A binder for this site on the M48 family peptidase from Pyrobaculum sp. must cover an oily, aromatic helix face while accommodating the charged side chains and exposed loop backbone around it.

Target sequence: MDKVEKILEKYKIYLGVKDVELVVRPYKTRDAFTNLSSSPPTIYLNEHLIDDEEVVEYLILRELIHIKLNMYPPMRYGGLSYAAKFDSILHFFTPKEKVEEIRGKMEKLIEVNRRLRQPLFPPFCGAFWRRLVLREGLLR

Starting minibinder sequence: MTPEEEAEAEKVARAAIREIFAMYGYGRDLDSPELEAKMDRLAREFMEDFREAGVSSLEEAKRIIEDFVLYL

Backbone model:
Amino acid sequence: MDKVEKILEKYKIYLGVKDVELVVRPYKTRDAFTNLSSSPPTIYLNEHLIDDEEVVEYLILRELIHIKLNMYPPMRYGGLSYAAKFDSILHFFTPKEKVEEIRGKMEKLIEVNRRLRQPLFPPFCGAFWRRLVLREGLLR
Amino acid sequence: MTPEEEAEAEKVARAAIREIFAMYGYGRDLDSPELEAKMDRLAREFMEDFREAGVSSLEEAKRIIEDFVLYL
């Protein structure tokens, strides 16, 4: 946690992102994601990935770039796509080849965790999931 | 579950729904009150699912909600 917080503060300064919360949870399938609707925005990290410094540094950087682009939008109109802006910032800090290497390592770490037998949630949770997707449009 | 336990389970479910919405980037284009009301409604619906399934323990409900979030 101390290492993770130091990485967070470093990239907050580099990107000009001010208030951010961190939540660490033992996700089975997710590497990281961000709640942009909370105040402050909250980065969620997979507990199983934070021991690898390169992986956690990449994940924090990636999520902070999303915060930057969504909450501190650039002044320019009709410029680069979101993906192009994202990649430009990401690769300024981490070369593309290094990102590929880190992603490969991360996928292996997640796959090991996913192979562990885990309790399945009851069928009614699957029905609720389908309701979120089909009725509420969760995956649109 | 007692009414108090069901209320607590509903709060946990609501937090889980918010987390799932964040996982998939859902609701960014909605007004805050509209998003909050949707989460309230979905949490109540989810609790009805728990009741119909016969889940009678707060600890079991919490475990089910946790597993649902972590395995998505």
């Amino acid at each position: 946690m101390d290492k993770v917080e130091k990485i967070l503060e470093k990239y907050k300064i580099y990107l000009g992102v001010k208030d951010v919360e961190l939540v660490v949870r033992p996700y089975k399938t997710r590497d990281a994601f961000t709640n942009l609707s909370s105040s402050p925005p909250t980065i969620y990290l997979n507990e199983h990935l934070i021991d690898d410094e390169e992986v956690v540094e990449y994940l924090i950087l990636r999520e902070l770039i999303h915060i930057k682009l969504n909450m501190y939008p650039p002044m320019r109109y009709g410029g680069l796509s979101y993906a192009a802006k994202f990649d430009s910032i990401l690769h300024f800090f981490t070369p593309k080849e290094k990102v590929e290497e880190i992603r490969g390592k991360m996928e292996k770490l997640i796959e090991v965790n996913r192979r562990l037998r885990q309790p399945l949630f009851p069928p009614f949770c699957g029905a609720f999931w389908r309701r979120l997707v089909l009725r509420e449009g969760l995956l649109r | 579950m007692t009414p108090e336990e069901e209320a607590e389970a509903e709060k946990v479910a609501r937090a889980a729904i918010r987390e799932i919405f964040a996982m998939y980037g859902y609701g960014r284009d909605l007004d805050s009150p509209e998003l909050e009301a949707k989460m309230d409604r979905l949490a109540r619906e989810f609790m009805e699912d728990f009741r119909e399934a016969g889940v009678s323990s707060l600890e079991e409900a919490k475990r089910i909600i946790e597993d649902f979030v972590l395995y998505l």

All structures and binding outcomes here were computed, not measured. Each round applied paired changes to the best design so far, so neither change alone can take the credit or blame. Residues belong to the three-helix binder unless marked as the target's.

Round 1 tried Y26E+Y71D. Loop residue Y26 lay against target E136, G137 and L138, and Y71, in helix 3, against target K28, Q118, P119 and F121. Relative to the starting design, the pair probably bound far worse. No reliable pose emerged, perhaps because small acids could not replace the rings' packing.

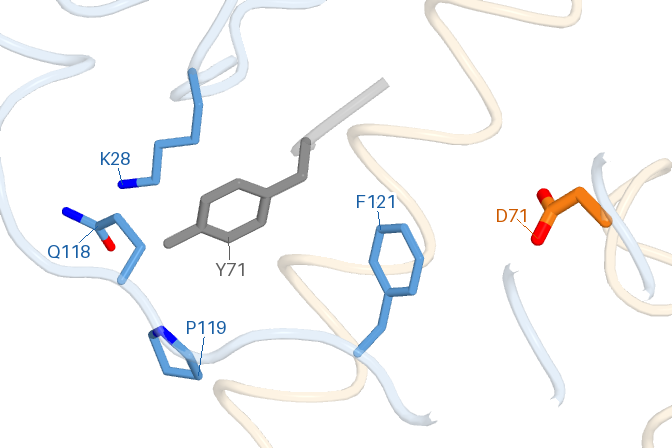
Y71D overlaid on the earlier pose near target K28 and F121, with the old side chain gray, the new orange and target residues blue. Here and below, any dashes link polar atoms that lie close in one sampled model; the description keeps to bonds found in a majority of the models.

Round 2 made E66D+Y71N in helix 3, where E66 grazed target R25 and Y71 lay as before. The predicted binding outlook was positive, and both changes were kept. D66 formed a salt bridge with target R25, while N71 still met target K28, P119 and F121. The new charge pair may have helped, and the ring appeared dispensable.

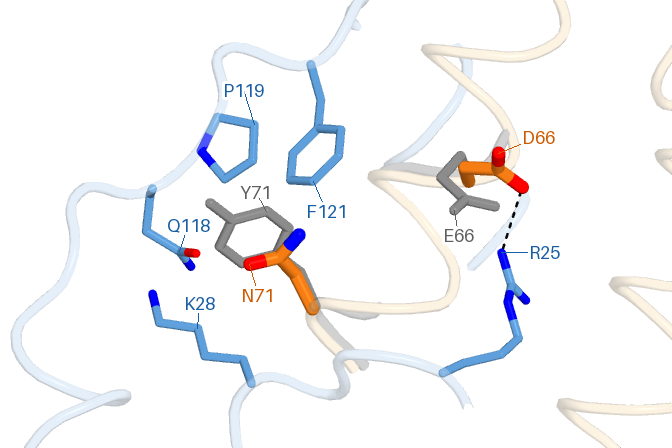
E66D+Y71N with target R25, K28, Q118, P119 and F121.

Round 3 tested E45A+F50V in helix 2. E45 formed salt bridges with target R131 and R135, and F50 rested on target F124. Following these changes, the binder was predicted to bind far more weakly. A45 only brushed target F128, and V50 target F124, suggesting that lost charge pairing and packing were costly.

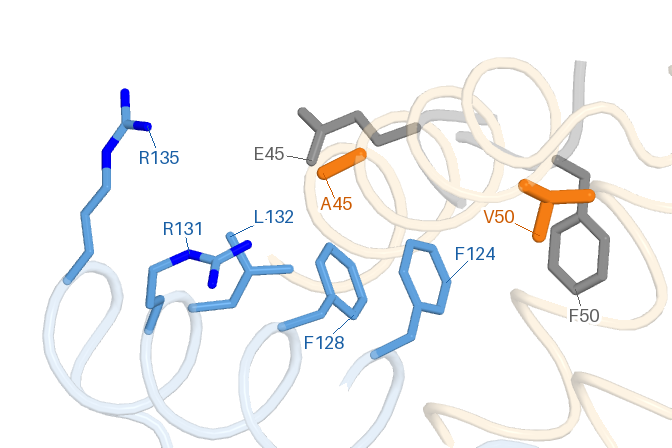
E45A+F50V with target F124, F128, R131 and R135.

Round 4 brought D49Y+L70D. D49, in helix 2, met target F124 and R131; L70, in helix 3, lay along target R25, P26 and Y27. This binder was expected to bind far less avidly than the best design so far. Its placement was uncertain, possibly because a salt bridge and a nonpolar contact were removed together.

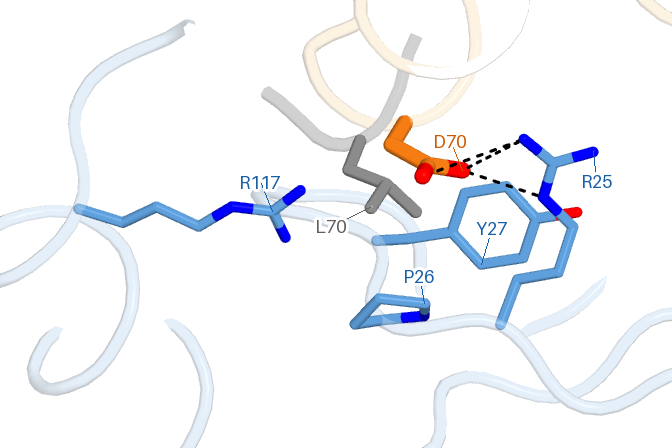
L70D with target R25, P26, Y27 and R117.

Round 5 tried E19D+A53R. E19, in helix 1, paired with target R25 and hydrogen-bonded to target Y27; A53, in helix 2, touched target F124. With these changes, predicted affinity fell sharply. R53 kept its neighbor, but D19 bonded to target N35 and Y44 instead. Aspartate, one carbon shorter, may not have reached the original partners.

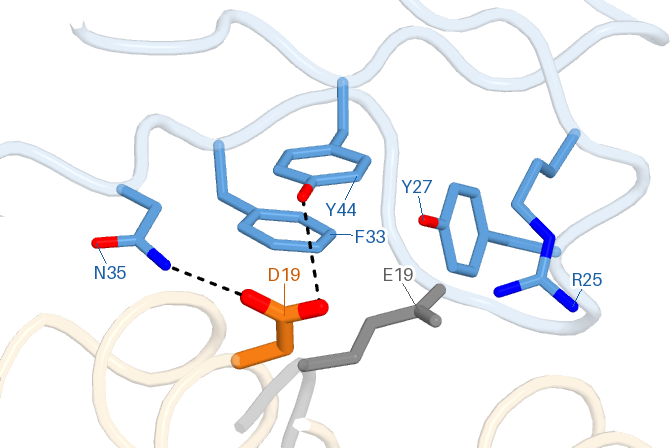
E19D with target R25, Y27, N35 and Y44.

Round 6 combined F50E+L72F. F50 covered target F124, and the terminal L72 leaned on target W129. Applied to the best design so far, the pair strongly disfavored modelled binding. F72 spread onto target L132 and L138 but lost a backbone hydrogen bond to target T29. E50 put charge against target F124, probably a poor match.

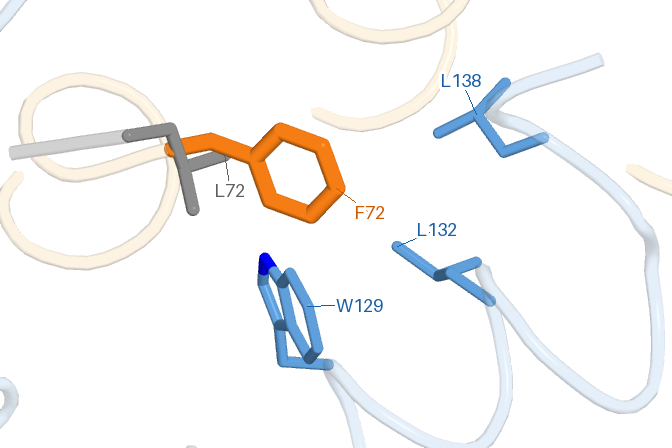
L72F with target W129, L132 and L138.

Round 7 tested F21N+L35F. F21, in helix 1, pressed on target L138; L35, in helix 2, skimmed target S37. Relative to the best design so far, this probably bound far worse. The binder shifted, with F35 meeting target L138 and N21 scarcely reaching it. A polar amide may have been unable to anchor that leucine.

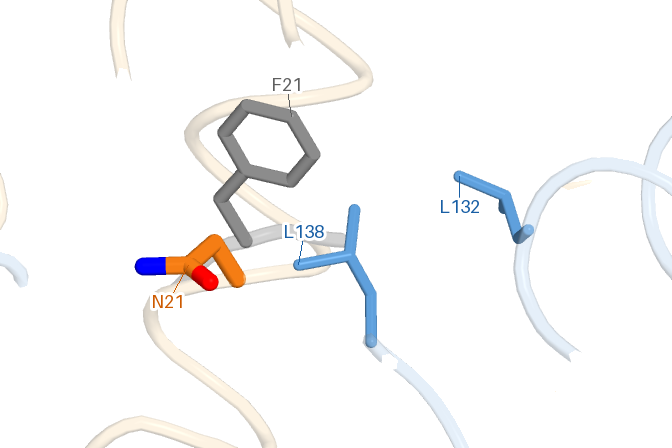
F21N with target L132 and L138.

Round 8 made E19K+Y26H. E19 paired with target R25, and Y26 hydrogen-bonded to the backbone of target E136. The predicted binding outlook was strongly negative. No dependable pose remained to inspect, though lysine facing arginine would plausibly turn attraction into repulsion.

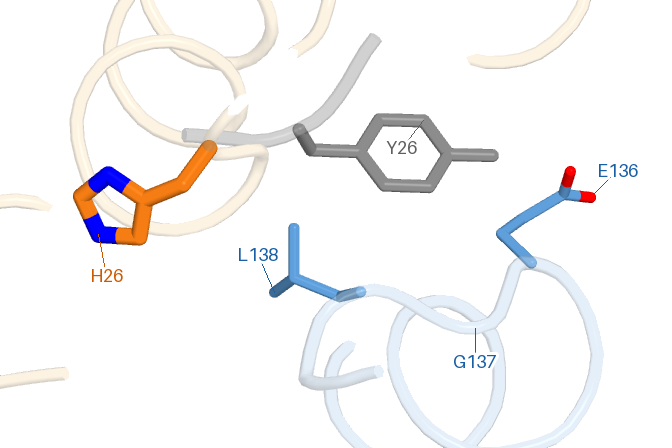
Y26H overlaid on the earlier pose near target E136, G137 and L138.

Round 9 tried R18A+N71S. R18, in helix 1, lightly touched target N35, while N71 met target K28, P119 and F121. Following these changes, modelled binding was much weaker. The binder could not be placed with confidence, and the modest original contacts do not explain so large a drop.

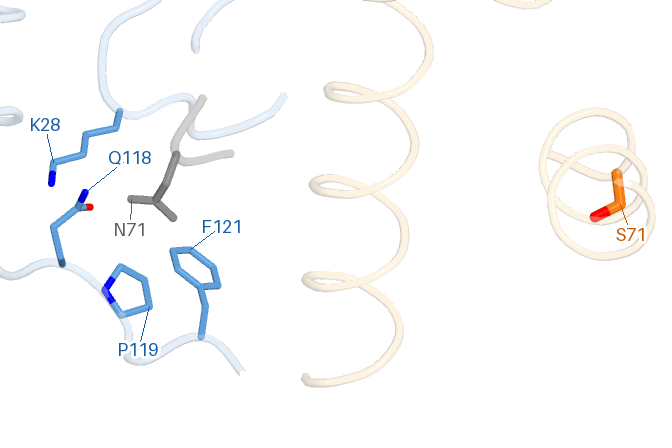
N71S overlaid on the earlier pose near target K28, P119 and F121.

Round 10 brought E19S+L35R. E19 sat among target R25, Y27, F33 and Y44, and L35 grazed target S37. This binder was expected to bind far less avidly than the best design so far. Its pose was unresolved; serine lacks glutamate's reach and charge, which may have contributed.

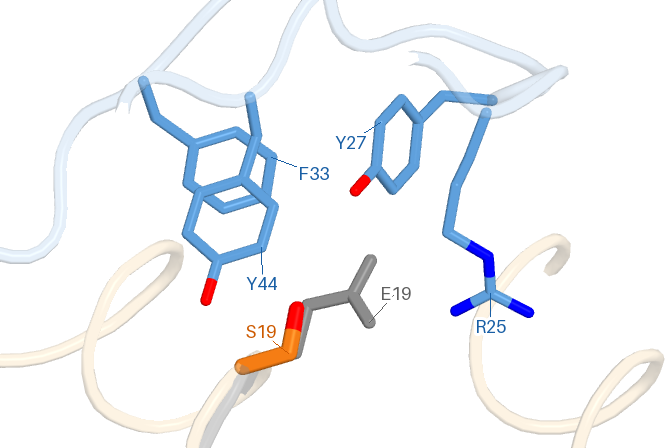
E19S overlaid on the earlier pose near target R25, Y27, F33 and Y44.

Round 11 tested D31N+L72A. Loop residue D31 had no steady partner, while L72 contacted target T29 and W129. With these changes, predicted affinity rose, and both were carried forward. N31 hydrogen-bonded to the backbone of target S37, L30 also engaged that serine, and A72 preserved the terminal contacts. Unlike aspartate, asparagine can donate a hydrogen bond, which may have secured the loop.

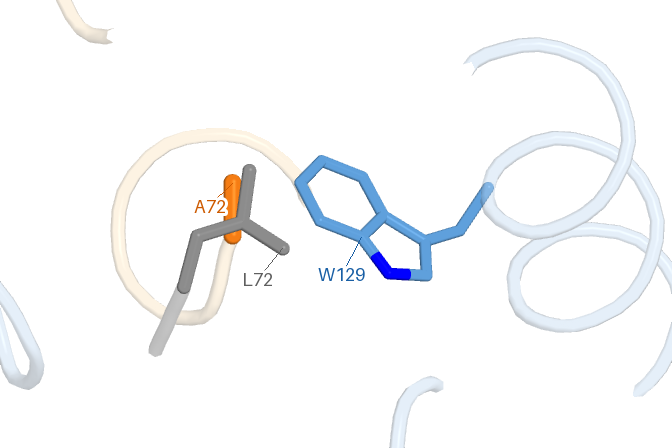
L72A with target W129.

Round 12 combined Y26F+L42I. Y26 bonded to the backbone of target E136, and L42, in helix 2, nestled against target F128, L132 and E136. Applied to the best design so far, the pair strongly disfavored predicted binding. I42 kept those neighbors, but F26 retained only target L138, suggesting that tyrosine's hydroxyl mattered.

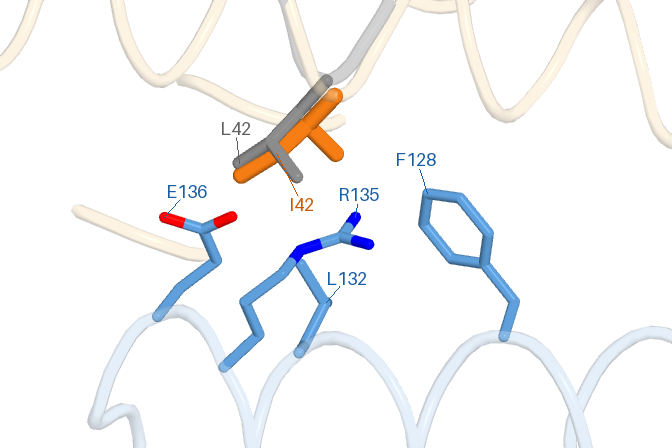
L42I with target F128, L132, R135 and E136.

Round 13 made Y24V+D66G. Y24, in helix 1, lay against target W129, L138 and L139, and D66 paired with target R25. Relative to the best design so far, this probably bound far worse. No trustworthy pose appeared. Valine likely underfilled the hydrophobic patch, while glycine removed a charge and may have loosened helix 3.

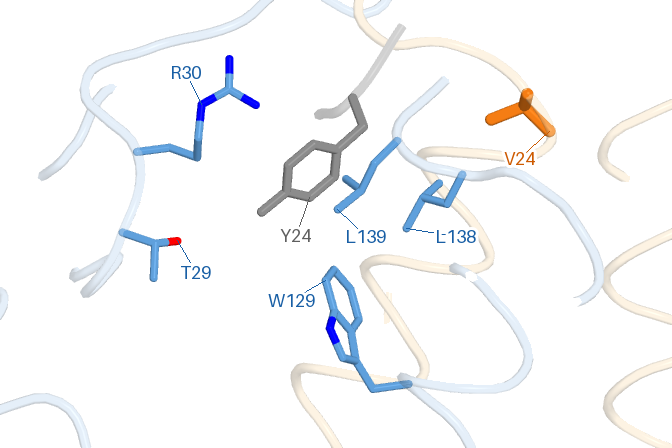
Y24V overlaid on the earlier pose near target W129, L138 and L139.

Round 14 tried I17P+D29V. I17, in helix 1, rested on target F128, and loop residue D29 brushed target S37. The computed binding outlook was strongly negative. In a shifted pose, P17 met target W129 and V29 met target S37. Proline lacks the backbone hydrogen that helices use and may have distorted this one.

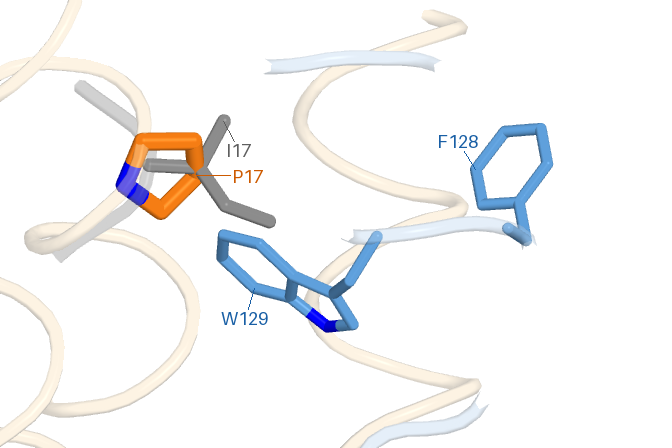
I17P with target F128 and W129.

Round 15 tested Y26H+L70R. Y26 held the target loop around E136, and L70 lined target R25, P26 and Y27. Following these changes, the binder was predicted to bind far more weakly. H26 bonded to the backbone of target L138 instead, and R70 sat near target K28, where like charges probably repelled.

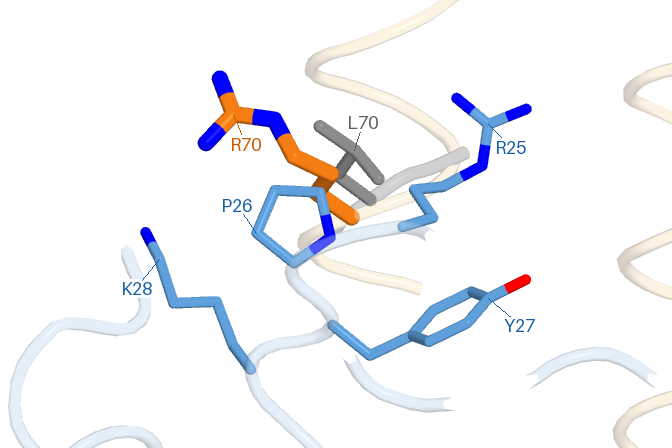
L70R with target R25, P26, Y27 and K28.

Round 16 brought L42V+F68W. Both original residues touched target F128 and L132, with F68, in helix 3, also reaching target L120, C125 and W129. This binder was expected to bind far less avidly than the best design so far. V42 kept only target L132, and W68 lost target L120, suggesting that shape mattered as well as hydrophobicity.

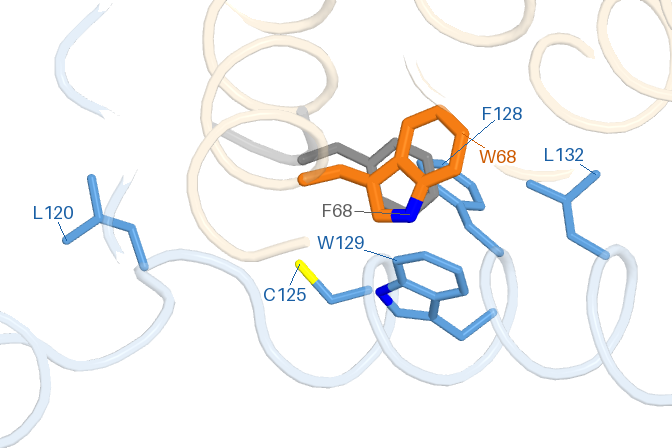
F68W with target L120, C125, F128, W129 and L132.

Round 17 made I17L+A72L. I17 touched target F128, and A72 met target T29 and W129. With these changes, predicted affinity fell. L72 kept the same partners and L17 added target L132, but Y26 lost its hold on target E136 and G137, so the cost may have been indirect.

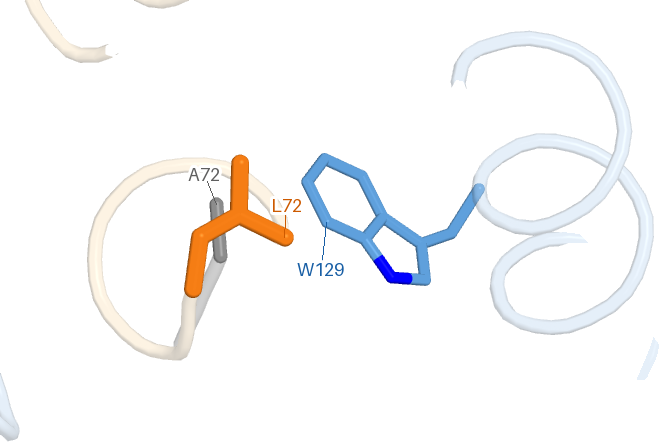
A72L with target W129.

Round 18 combined E45A+N71Q. E45 paired with target R131 and R135, while N71 by now hydrogen-bonded with target R117 and Q118. Applied to the best design so far, the pair strongly disfavored computed binding. A45 lost the salt bridges, and Q71 moved to target K28 and P119, perhaps too long for asparagine's arrangement.

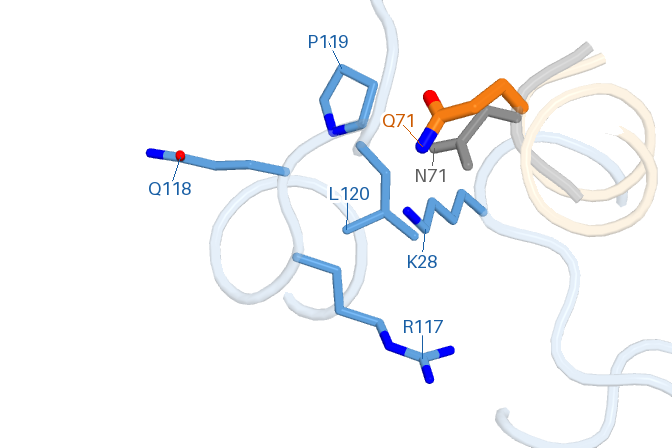
N71Q with target K28, R117, Q118 and P119.

Round 19 tried L30T+F46I. Loop residue L30 engaged target S37, and F46, in helix 2, covered target F124, C125 and F128. Relative to the best design so far, this probably bound far worse. T30 had no steady contact and I46 retained only target F128, so the smaller, branched side chains likely left gaps.

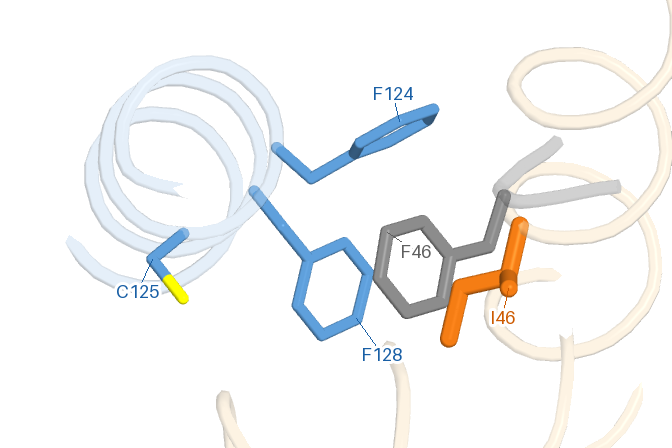
F46I with target F124, C125 and F128.

The best design overall came from round 11, carried D31N+E66D+Y71N+L72A, and was predicted to bind far better than the start.

Final sequence: MTPEEEAEAEKVARAAIREIFAMYGYGRDLNSPELEAKMDRLAREFMEDFREAGVSSLEEAKRIIDDFVLNA

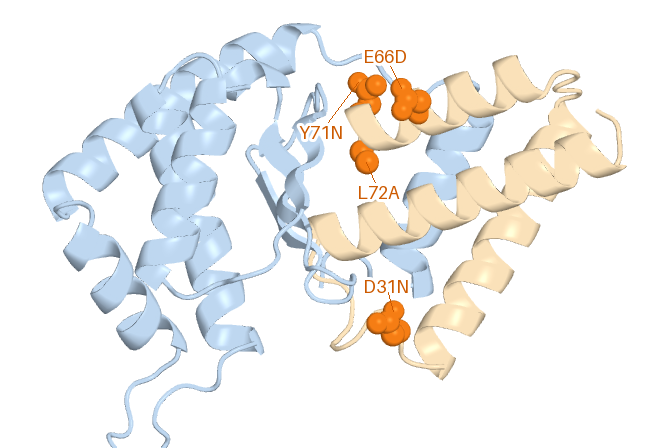
The final complex, with the target pale blue, the binder pale orange and the changed side chains as orange spheres.

The predictions favored a closely fitted hydrophobic center: I17, L42, F46, F50 and F68 against the target helix bearing F124 and F128, with F21 and Y24 on target L138 and L70 along target P26. Around it they favored acids that reached arginines, with E19 and D66 facing target R25, and E45 and D49 facing target R131. At the edges they favored hydrogen bonds to target backbone from Y26, N31 and N71, and alanine sufficed at position 72.

Although the changes were only tested in pairs, the predictions argued against shrinking or enlarging the central side chains, placing charge at binder positions 50 or 70, shortening or removing the acids at 19 and 45, replacing Y26, and putting proline or glycine into the contacting helices.